Designing an antibody against a DUF6471 domain-containing protein

The target is a bacterial DUF6471 domain-containing protein: MEKSFDENMPKNLIKAELDRRGLKVKDLVELLKPYGENLTDKSYNNKMTRKGFSAVFFCKCMMALGVKNLNLEI

The starting antibody Fv, numbered sequentially along each chain: VH: QVQLVESGPALVKPTQTLTLTCSFSGFSLDDPGYVISWIRQPPGKALEWLALIFFFGYTYYSSSLKTRLTISKDTSKSQVVLTMTNMDPVDTATYYCARMPPLFSDDDDDDDLWGRGTLVTVSS VL: QPVLTQPPSASGTPGQRVTISCSGSSSDTTILGFSWYQQVPGTAPKLLIYGNNKRSSGVPDRFSGSKSATSASLAISGLQSEDEADYYCAARVISPGYRLVFGGGTKLTVL

Co-folded model of the target and the binder:
């Protein structure tokens, strides 16, 4: 790792998958409902602060977007 | 070997409730990669999606039919059940259950698996 | 709800290339991807194309799919007599709610 870890990495990974699929926050909010996450666009954005979401929530986002393999290559 | 089989065929009178069971083997309903859908096709007409159920049990329904439909699963019996209330002759169709991924992935393994279908006839 | 409109019929001769259109109506929904199904009368539908342009296992490469905005197209090159069937486009749609939407189907005749 270089001098500091990017604490935005989880948020940036989710954003990258949304962008790659041409999806918006509203679409992920709907896709998260089967995973027990009932959010608004606003409450989702609040969770996207570095202090606002768990590793479990991150995994739910990845599964909801159909990500089968996660590469954290540095 | 992965397999899905619909119950039936069935003959139902108008106003009665239809119950269809999709029995499956060779995969688990707890597999997060798949949903189970019900689709119907009236004779000589187009396919119509009815409902689906996720591996966690979350459900979605056709908006035009949602007041008449219930989908549920029983993982211990390897079954998914569709209930449709207040049957009418226009509901006469072949009913299919199908396993399908909820989203397309980059993986070449994404594929549907359909049952052979079961004829449901609604007549007085 | 988006409506997927297909021509009711299409035709071609053996060896020709045929395309079948699937026009989606604009709405406040997101299309997650298109699929194409082949159905021989009396049988269950068979998946040909998923994820707009990916062929299902065992589908010949003369079948191809494409997407433009809210529309999809299935192309069949080197048309063969056994390609005579009904063809359905479908879309996975979201916001609001997750749904699967089918087109009305296209009957392909091989002359």
């Amino acid at each position: 790792m270089e001098k500091s870890f990017d604490e935005n990495m989880p948020k940036n990974l989710i954003k990258a998958e949304l962008d790659r699929r041409g999806l918006k926050v509203k679409d992920l909010v709907e896709l998260l409902k089967p995973y027990g996450e009932n959010l608004t666009d606003k409450s989702y954005n609040n969770k996207m602060t570095r202090k606002g979401f768990s590793a479990v929530f991150f995994c739910k986002c990845m599964m909801a977007l159909g990500v089968k393999n996660l590469n954290l290559e540095i | 070997q992965v397999q899905l089989v619909e119950s039936g065929p069935a003959l139902v009178k108008p106003t009665q409730t239809l119950t269809l069971t999709c029995s499956f083997s060779g995969f688990s309903l707890d597999d997060p990669g798949y949903v189970i859908s019900w689709i119907r096709q009236p004779p000589g007409k187009a396919l119509e999606w009815l409902a689906l159920i996720f591996f966690f049990g979350y459900t979605y329904y056709s908006s035009s039919l949602k007041t008449r439909l219930t989908i549920s699963k029983d993982t211990s019996k390897s079954q998914v059940v569709l209930t449709m209330t207040n049957m009418d002759p226009v509901d006469t169709a072949t009913y299919y259950c199908a396993r399908m991924p909820p989203l397309f992935s980059d993986d070449d393994d994404d594929d549907d698996l359909w049952g052979r279908g079961t004829l449901v006839t609604v007549s007085s | 709800q988006p409506v997927l409109t297909q021509p009711p019929s299409a035709s071609g001769t053996p060896g020709q290339r045929v395309t079948i259109s699937c026009s989606g109506s604009s709405s406040d929904t997101t299309i997650l991807g298109f699929s194409w199904y082949q159905q021989v009368p009396g049988t269950a539908p068979k998946l040909l194309i998923y994820g707009n342009n990916k062929r299902s296992s065992g589908v010949p490469d003369r079948f191809s799919g494409s997407k433009s905005a809210t529309s999809a197209s299935l192309a069949i090159s080197g048309l063969q007599s056994e390609d005579e069937a009904d063809y359905y486009c479908a879309a996975r749609v979201i916001s609001p709610g997750y749904r699967l939407v089918f087109g009305g189907g296209t009957k392909l005749t091989v002359l």

All structures and binding outcomes here are computer predictions, not measurements.

Problem: What does heavy-chain p.Pro32Asn/p.Asp110Ser do together with light-chain p.Ile94Ala?

Solution: The variant scores below the starting design, which remains the working design. Heavy-chain Pro32 gives up its contact with target Met63, and Asp110 its salt bridge to target Lys68. In CDR-L3, the short Ala94 only grazes a helix where isoleucine covered target Asp27, Glu30 and Leu31. Any of these losses could matter.

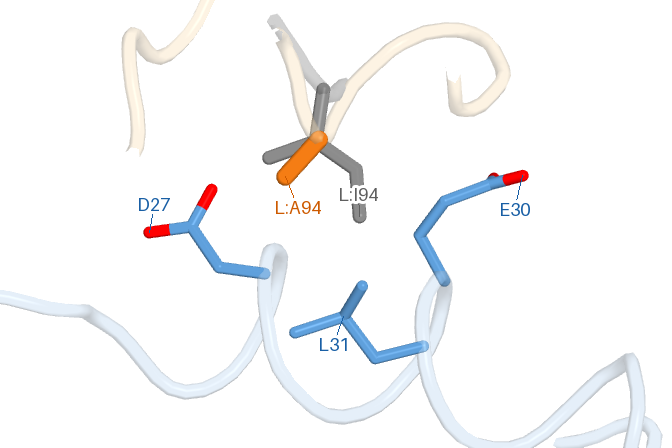
Light-chain p.Ile94Ala near target Asp27, Glu30 and Leu31, with the old side chain gray, the new one orange and target residues blue. The close-ups each come from a single predicted structure, whose polar contacts are dashed; the text goes by what most predictions agree on, which may be fewer bonds.

Problem: How does heavy-chain p.Tyr60Phe/p.Phe104Tyr fare with light-chain p.Ser95Asp?

Solution: It ranks about level and is not kept. Without a hydroxyl, heavy-chain Phe60 trades hydrogen bonds to target Glu30 for contact with target Pro34. Light-chain Asp95 loses serine's contacts with target Lys26 and Asp27, while neither ring at heavy-chain 104 engages steadily. These polar contacts seem dispensable here.

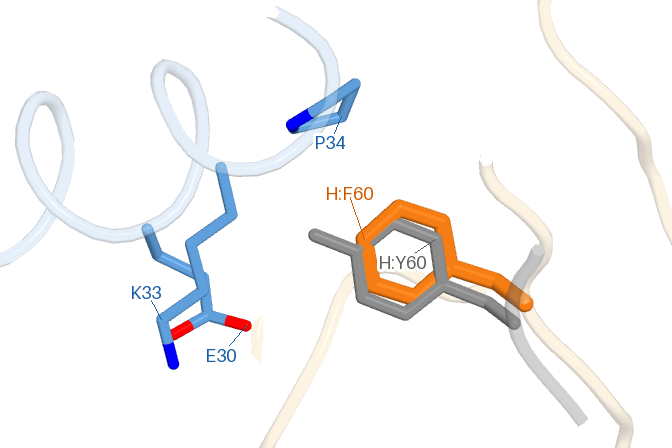
Heavy-chain p.Tyr60Phe beside target Glu30, Lys33 and Pro34.

Problem: What follows from heavy-chain p.Ser105Thr with light-chain p.Ile94Trp?

Solution: The pair scores far below the working design and is dropped. Heavy-chain Ser105 lay against target Lys68 and light-chain Ile94 against the target helix, but the variant cannot be placed reliably. Tryptophan may be too bulky, though the threonine could also contribute.

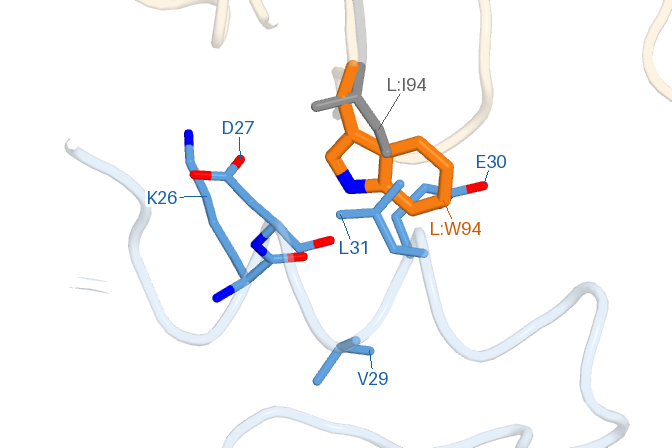
Light-chain p.Ile94Trp, laid onto the earlier pose, with target Lys26, Asp27, Val29, Glu30 and Leu31.

Problem: What is the effect of heavy-chain p.Tyr58His in CDR-H2?

Solution: Predicted binding is about unchanged, and tyrosine stays. Histidine rests against target Lys33 and Pro34 just as tyrosine does, suggesting that a smaller ring suffices. Heavy-chain Tyr60 loses its bond to the target Glu30 backbone at no evident cost.

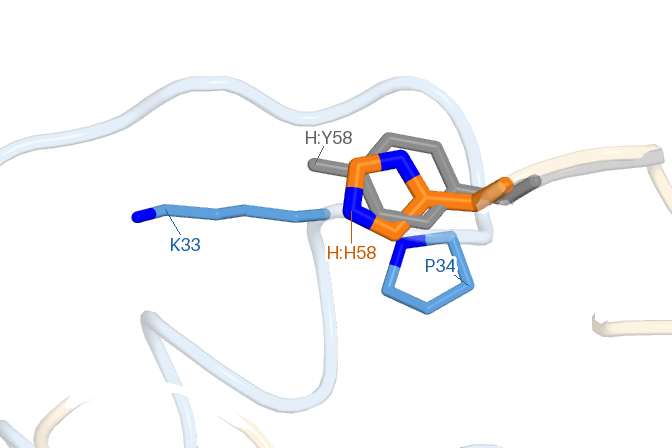
Heavy-chain p.Tyr58His with target Lys33 and Pro34.

Problem: What about light-chain p.Ser95Lys?

Solution: This step also ranks level and is not carried forward. Serine touches target Lys26 and hydrogen-bonds to target Asp27, whereas lysine finds no lasting partner despite the acids nearby. With either charge tolerated, this position appears to contribute little.

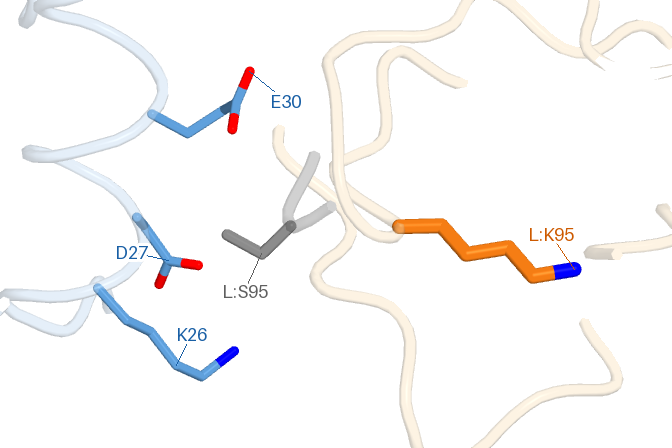
Light-chain p.Ser95Lys near target Lys26, Asp27 and Glu30.

Problem: How does light-chain p.Thr30Glu/p.Ile94Tyr compare?

Solution: It is far inferior by the score and is discarded. Both original residues meet target Asp27, Thr30 through a hydrogen bond, and no dependable binding arrangement emerges without them. Glutamate may repel Asp27 and tyrosine may crowd the helix, but the effects cannot be separated.

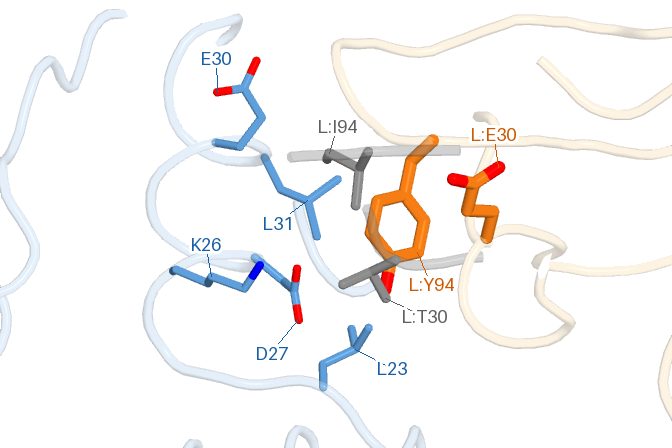
Light-chain p.Thr30Glu/p.Ile94Tyr with target Leu23, Lys26, Asp27, Glu30 and Leu31.

Problem: What does heavy-chain p.Phe104Ile do in CDR-H3?

Solution: It is predicted to boost binding and becomes the working design. Phenylalanine had no stable contact, but isoleucine settles against target Leu31 and Leu65. Heavy-chain Asp106 gains a backbone hydrogen bond to target Gly66, although some other contacts fade, including heavy-chain Leu103 with target Leu65. A compact aliphatic side chain probably fits this hydrophobic patch better than a ring.

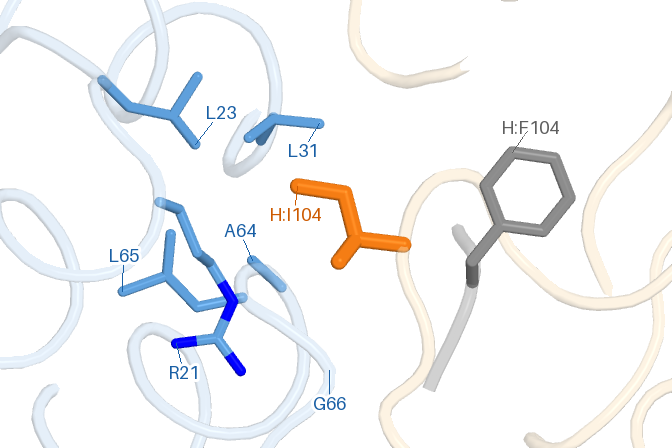
Heavy-chain p.Phe104Ile, with the old binder laid onto the new pose, among target Arg21, Leu23, Leu31, Ala64, Leu65 and Gly66.

Problem: What comes of heavy-chain p.Asp107Ala with light-chain p.Ile94Leu?

Solution: The variant scores about the same and is set aside. By now heavy-chain Asp107 only brushes target Lys68, as does alanine. Light-chain Leu94 preserves the contacts with target Asp27, Glu30 and Leu31, as might be expected of isoleucine's isomer.

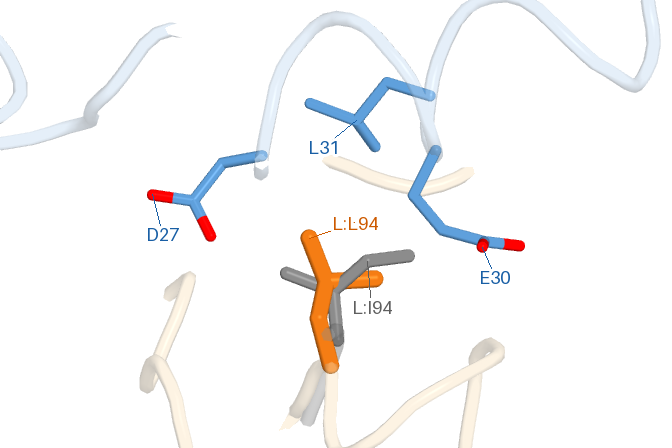
Light-chain p.Ile94Leu against target Asp27, Glu30 and Leu31.

Problem: What happens when heavy-chain p.Tyr60Phe accompanies light-chain p.Thr30Asn?

Solution: The antibody is predicted to bind far more weakly, so neither is kept. Heavy-chain Phe60 retains target Pro34 but cannot hydrogen-bond to target Glu30, and light-chain Asn30 loses threonine's bond and close fit to target Asp27. Since Phe60 was tolerated earlier, suspicion falls on Asn30, or on losing both polar anchors at once.

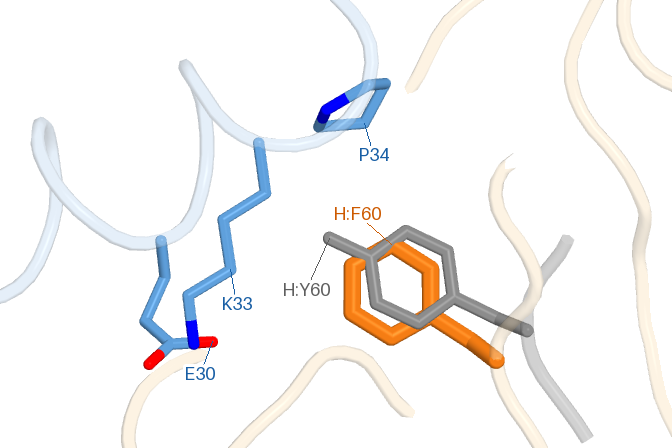
Heavy-chain p.Tyr60Phe near target Glu30, Lys33 and Pro34.

Problem: What does light-chain p.Tyr98Gly change?

Solution: It ranks lower, and tyrosine stays. The ring only skims target Glu30, yet its removal costs the hydrogen bonds from heavy-chain Tyr60 to that residue and from heavy-chain Asp106 to target Gly66, even as other contacts form. Tyr98 may support the surrounding loops, which flexible glycine would do poorly.

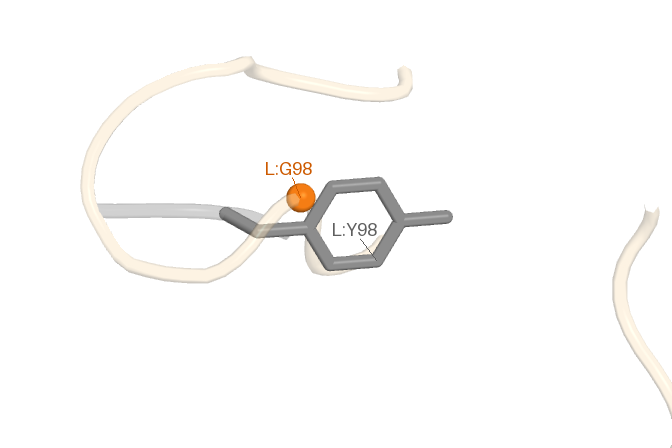
Light-chain p.Tyr98Gly, with no target residue close enough to be drawn.

Problem: How does heavy-chain p.Ser105Leu fare with light-chain p.Leu32Tyr?

Solution: The pair scores above the working design and replaces it. Both original residues were at the fringe of contact. Now heavy-chain Leu105 reaches target Arg21 and Gly66, and light-chain Tyr32 lies against target Arg21 and Leu23. The pose shifts: in the heavy chain, Leu103 takes over target Leu65 from Ile104, Asp106 loses a salt bridge to target Arg21, and Asp108 forms one with target Lys68. The larger side chains plausibly fill empty space, though neither can be credited alone.

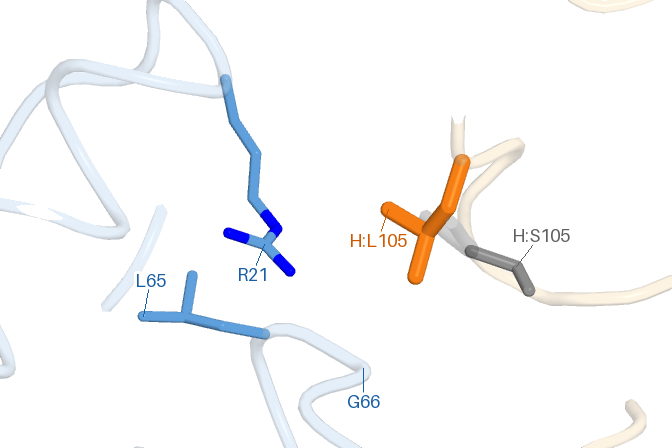
Heavy-chain p.Ser105Leu, with the old binder laid onto the new pose, beside target Arg21, Leu65 and Gly66.

Problem: What results from heavy-chain p.Phe56Tyr with light-chain p.Gly97Lys?

Solution: The combination is predicted to diminish binding and is dropped. Heavy-chain Tyr56 has only a glancing contact with target Tyr35, where phenylalanine sat snugly. Light-chain Lys97 loses glycine's backbone hydrogen bond to target Glu30, although neighboring Tyr98 picks one up. Heavy-chain Leu105 and Asp108 also lose their contacts, so the disturbance seems to spread.

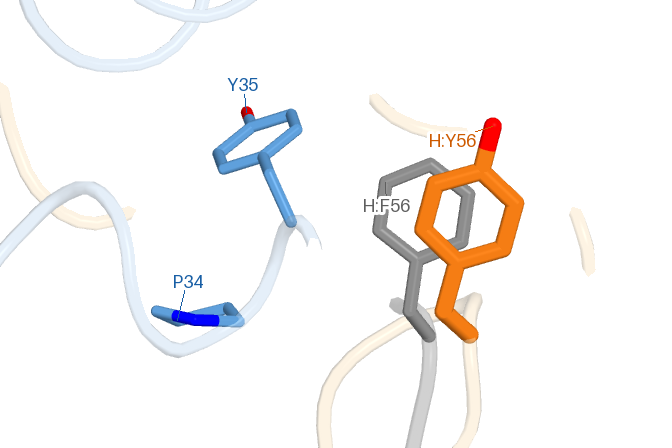
Heavy-chain p.Phe56Tyr by target Pro34 and Tyr35.

Problem: What does heavy-chain p.Phe54Val do?

Solution: It scores below the working design, which is retained. Phenylalanine rests on target Pro34, a typical pairing of an aromatic ring with proline, and valine hardly reaches it. Heavy-chain Pro32 also leaves target Met63 and the CDR-H3 contacts rearrange, suggesting that the ring helps seat the antibody.

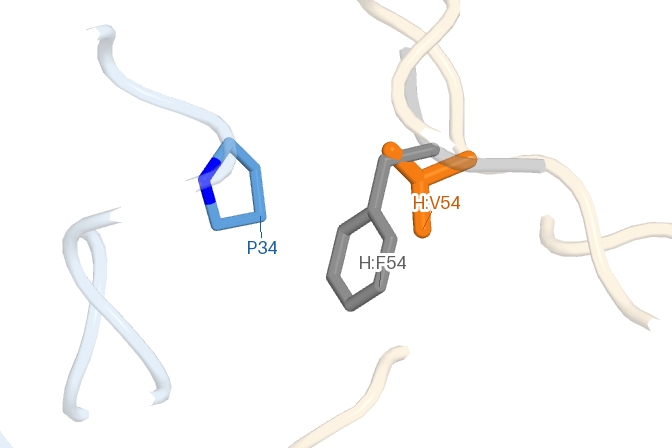
Heavy-chain p.Phe54Val opposite target Pro34.

Problem: How does heavy-chain p.Tyr58His behave in the present working design?

Solution: Again the score is essentially unchanged, and the mutation is not adopted. Either ring covers target Lys33 and Pro34, so tyrosine's hydroxyl appears unnecessary.

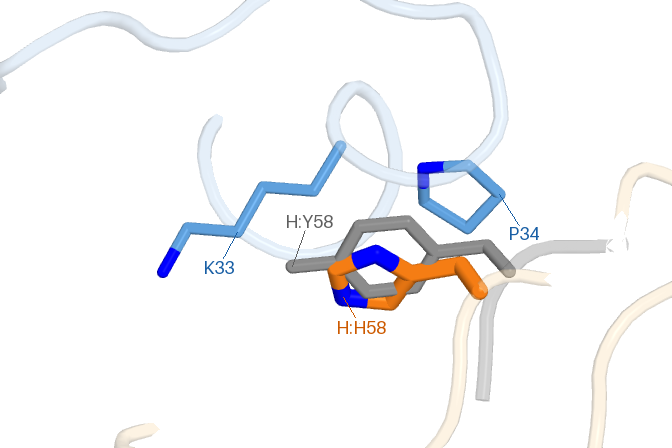
Heavy-chain p.Tyr58His alongside target Lys33 and Pro34.

Problem: What is the outcome of heavy-chain p.Tyr58Met/p.Tyr60Gln/p.Leu105Ile?

Solution: It ranks far lower and is discarded. The original residues met target Lys33 and Pro34, Glu30, and Arg21 and Gly66, respectively. The variant's placement is too uncertain for its contacts to explain the result. Losing two CDR-H2 rings may be costly, as may branching close to the backbone at 105.

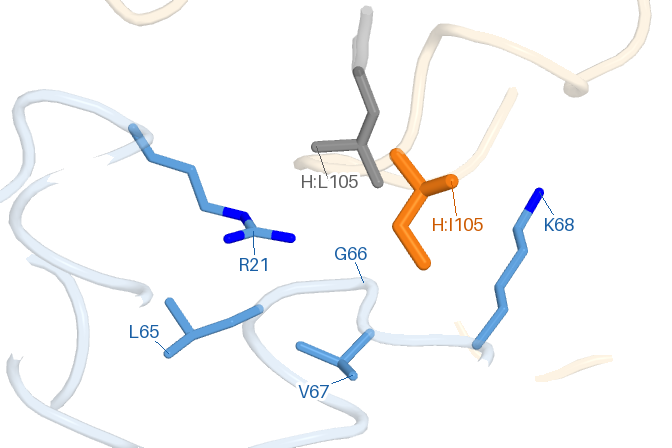
Heavy-chain p.Leu105Ile, laid onto the earlier pose, with target Arg21, Leu65, Gly66, Val67 and Lys68.

Problem: What does heavy-chain p.Tyr60Phe do with light-chain p.Gly97Tyr?

Solution: The pair is inferior by the score and is not kept. Both positions lose hydrogen bonds to target Glu30, with heavy-chain Phe60 touching target Pro34 instead. New Glu30 contacts from light-chain Tyr98 apparently do not compensate. The light-chain loop may need glycine's flexibility at 97, although that mutation never appears alone.

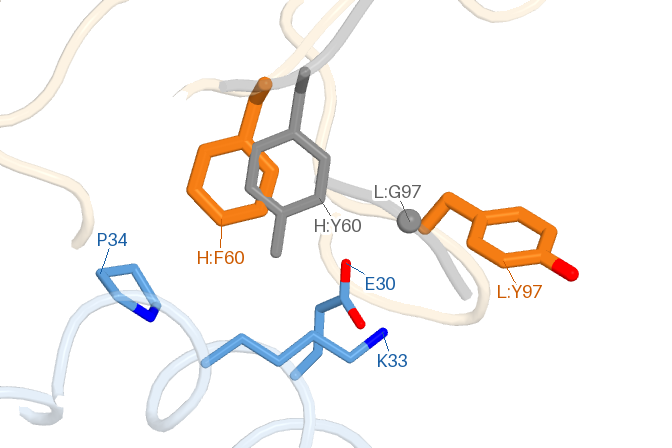
Heavy-chain p.Tyr60Phe and light-chain p.Gly97Tyr with target Glu30, Lys33 and Pro34.

Problem: What follows from heavy-chain p.Gly33Asn/p.Phe56Leu with light-chain p.Asp28Asn?

Solution: The variant is predicted to bind more tightly and becomes the working design. Heavy-chain Asn33 just reaches target Lys68, where glycine had no steady contact. Heavy-chain Leu56 keeps the contact with target Tyr35, and light-chain Asn28 keeps the backbone hydrogen bond to target Lys26. Heavy-chain Leu105 lets go of target Arg21. These small differences do not explain the gain.

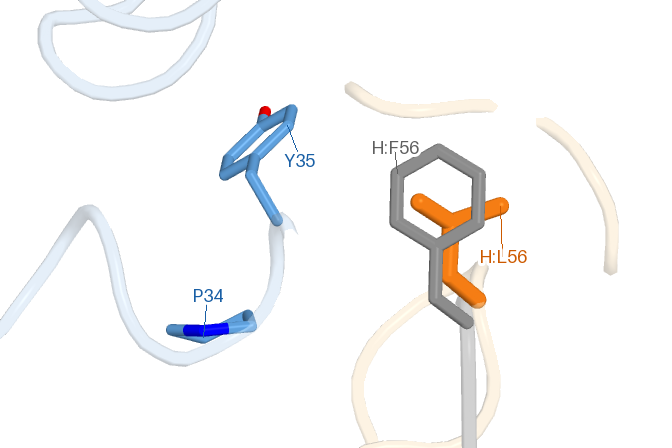
Heavy-chain p.Phe56Leu next to target Pro34 and Tyr35.

This last design is the best overall, carrying heavy-chain p.Gly33Asn/p.Phe56Leu/p.Phe104Ile/p.Ser105Leu and light-chain p.Asp28Asn/p.Leu32Tyr. It scores far above the start, with moderate confidence in its modelled interface.

Its sequence is: VH: QVQLVESGPALVKPTQTLTLTCSFSGFSLDDPNYVISWIRQPPGKALEWLALIFFLGYTYYSSSLKTRLTISKDTSKSQVVLTMTNMDPVDTATYYCARMPPLILDDDDDDDLWGRGTLVTVSS VL: QPVLTQPPSASGTPGQRVTISCSGSSSNTTIYGFSWYQQVPGTAPKLLIYGNNKRSSGVPDRFSGSKSATSASLAISGLQSEDEADYYCAARVISPGYRLVFGGGTKLTVL

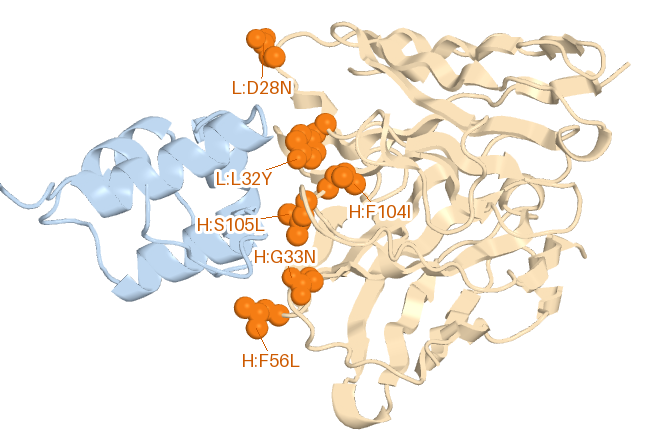
The final complex, with the target pale blue, the antibody pale orange and side chains that differ from the start as orange spheres.

The predictions favor hydrophobic cover for target Leu23, Leu31, Leu65 and Gly66, supplied by heavy-chain Leu103 and Leu105 and light-chain Tyr32, with isoleucine preferred to phenylalanine at heavy-chain 104. Around target Lys33, Pro34 and Tyr35, they favor phenylalanine at heavy-chain 54, tyrosine or histidine at 58, and a nonpolar residue such as leucine at 56. Target Asp27 and Glu30 suit hydrogen bonds from light-chain Thr30, the light-chain Gly97 backbone and, less decisively, heavy-chain Tyr60. Light-chain 94 suits isoleucine or leucine, and heavy-chain Asp108 offers a charge partner for target Lys68.

The clearest changes to avoid are shrinking heavy-chain Phe54 to valine and light-chain Tyr98 to glycine. On evidence from combined mutations only, the predictions also disfavor alanine or large rings at light-chain 94, replacing light-chain Thr30 or Gly97, and threonine or isoleucine at heavy-chain 105.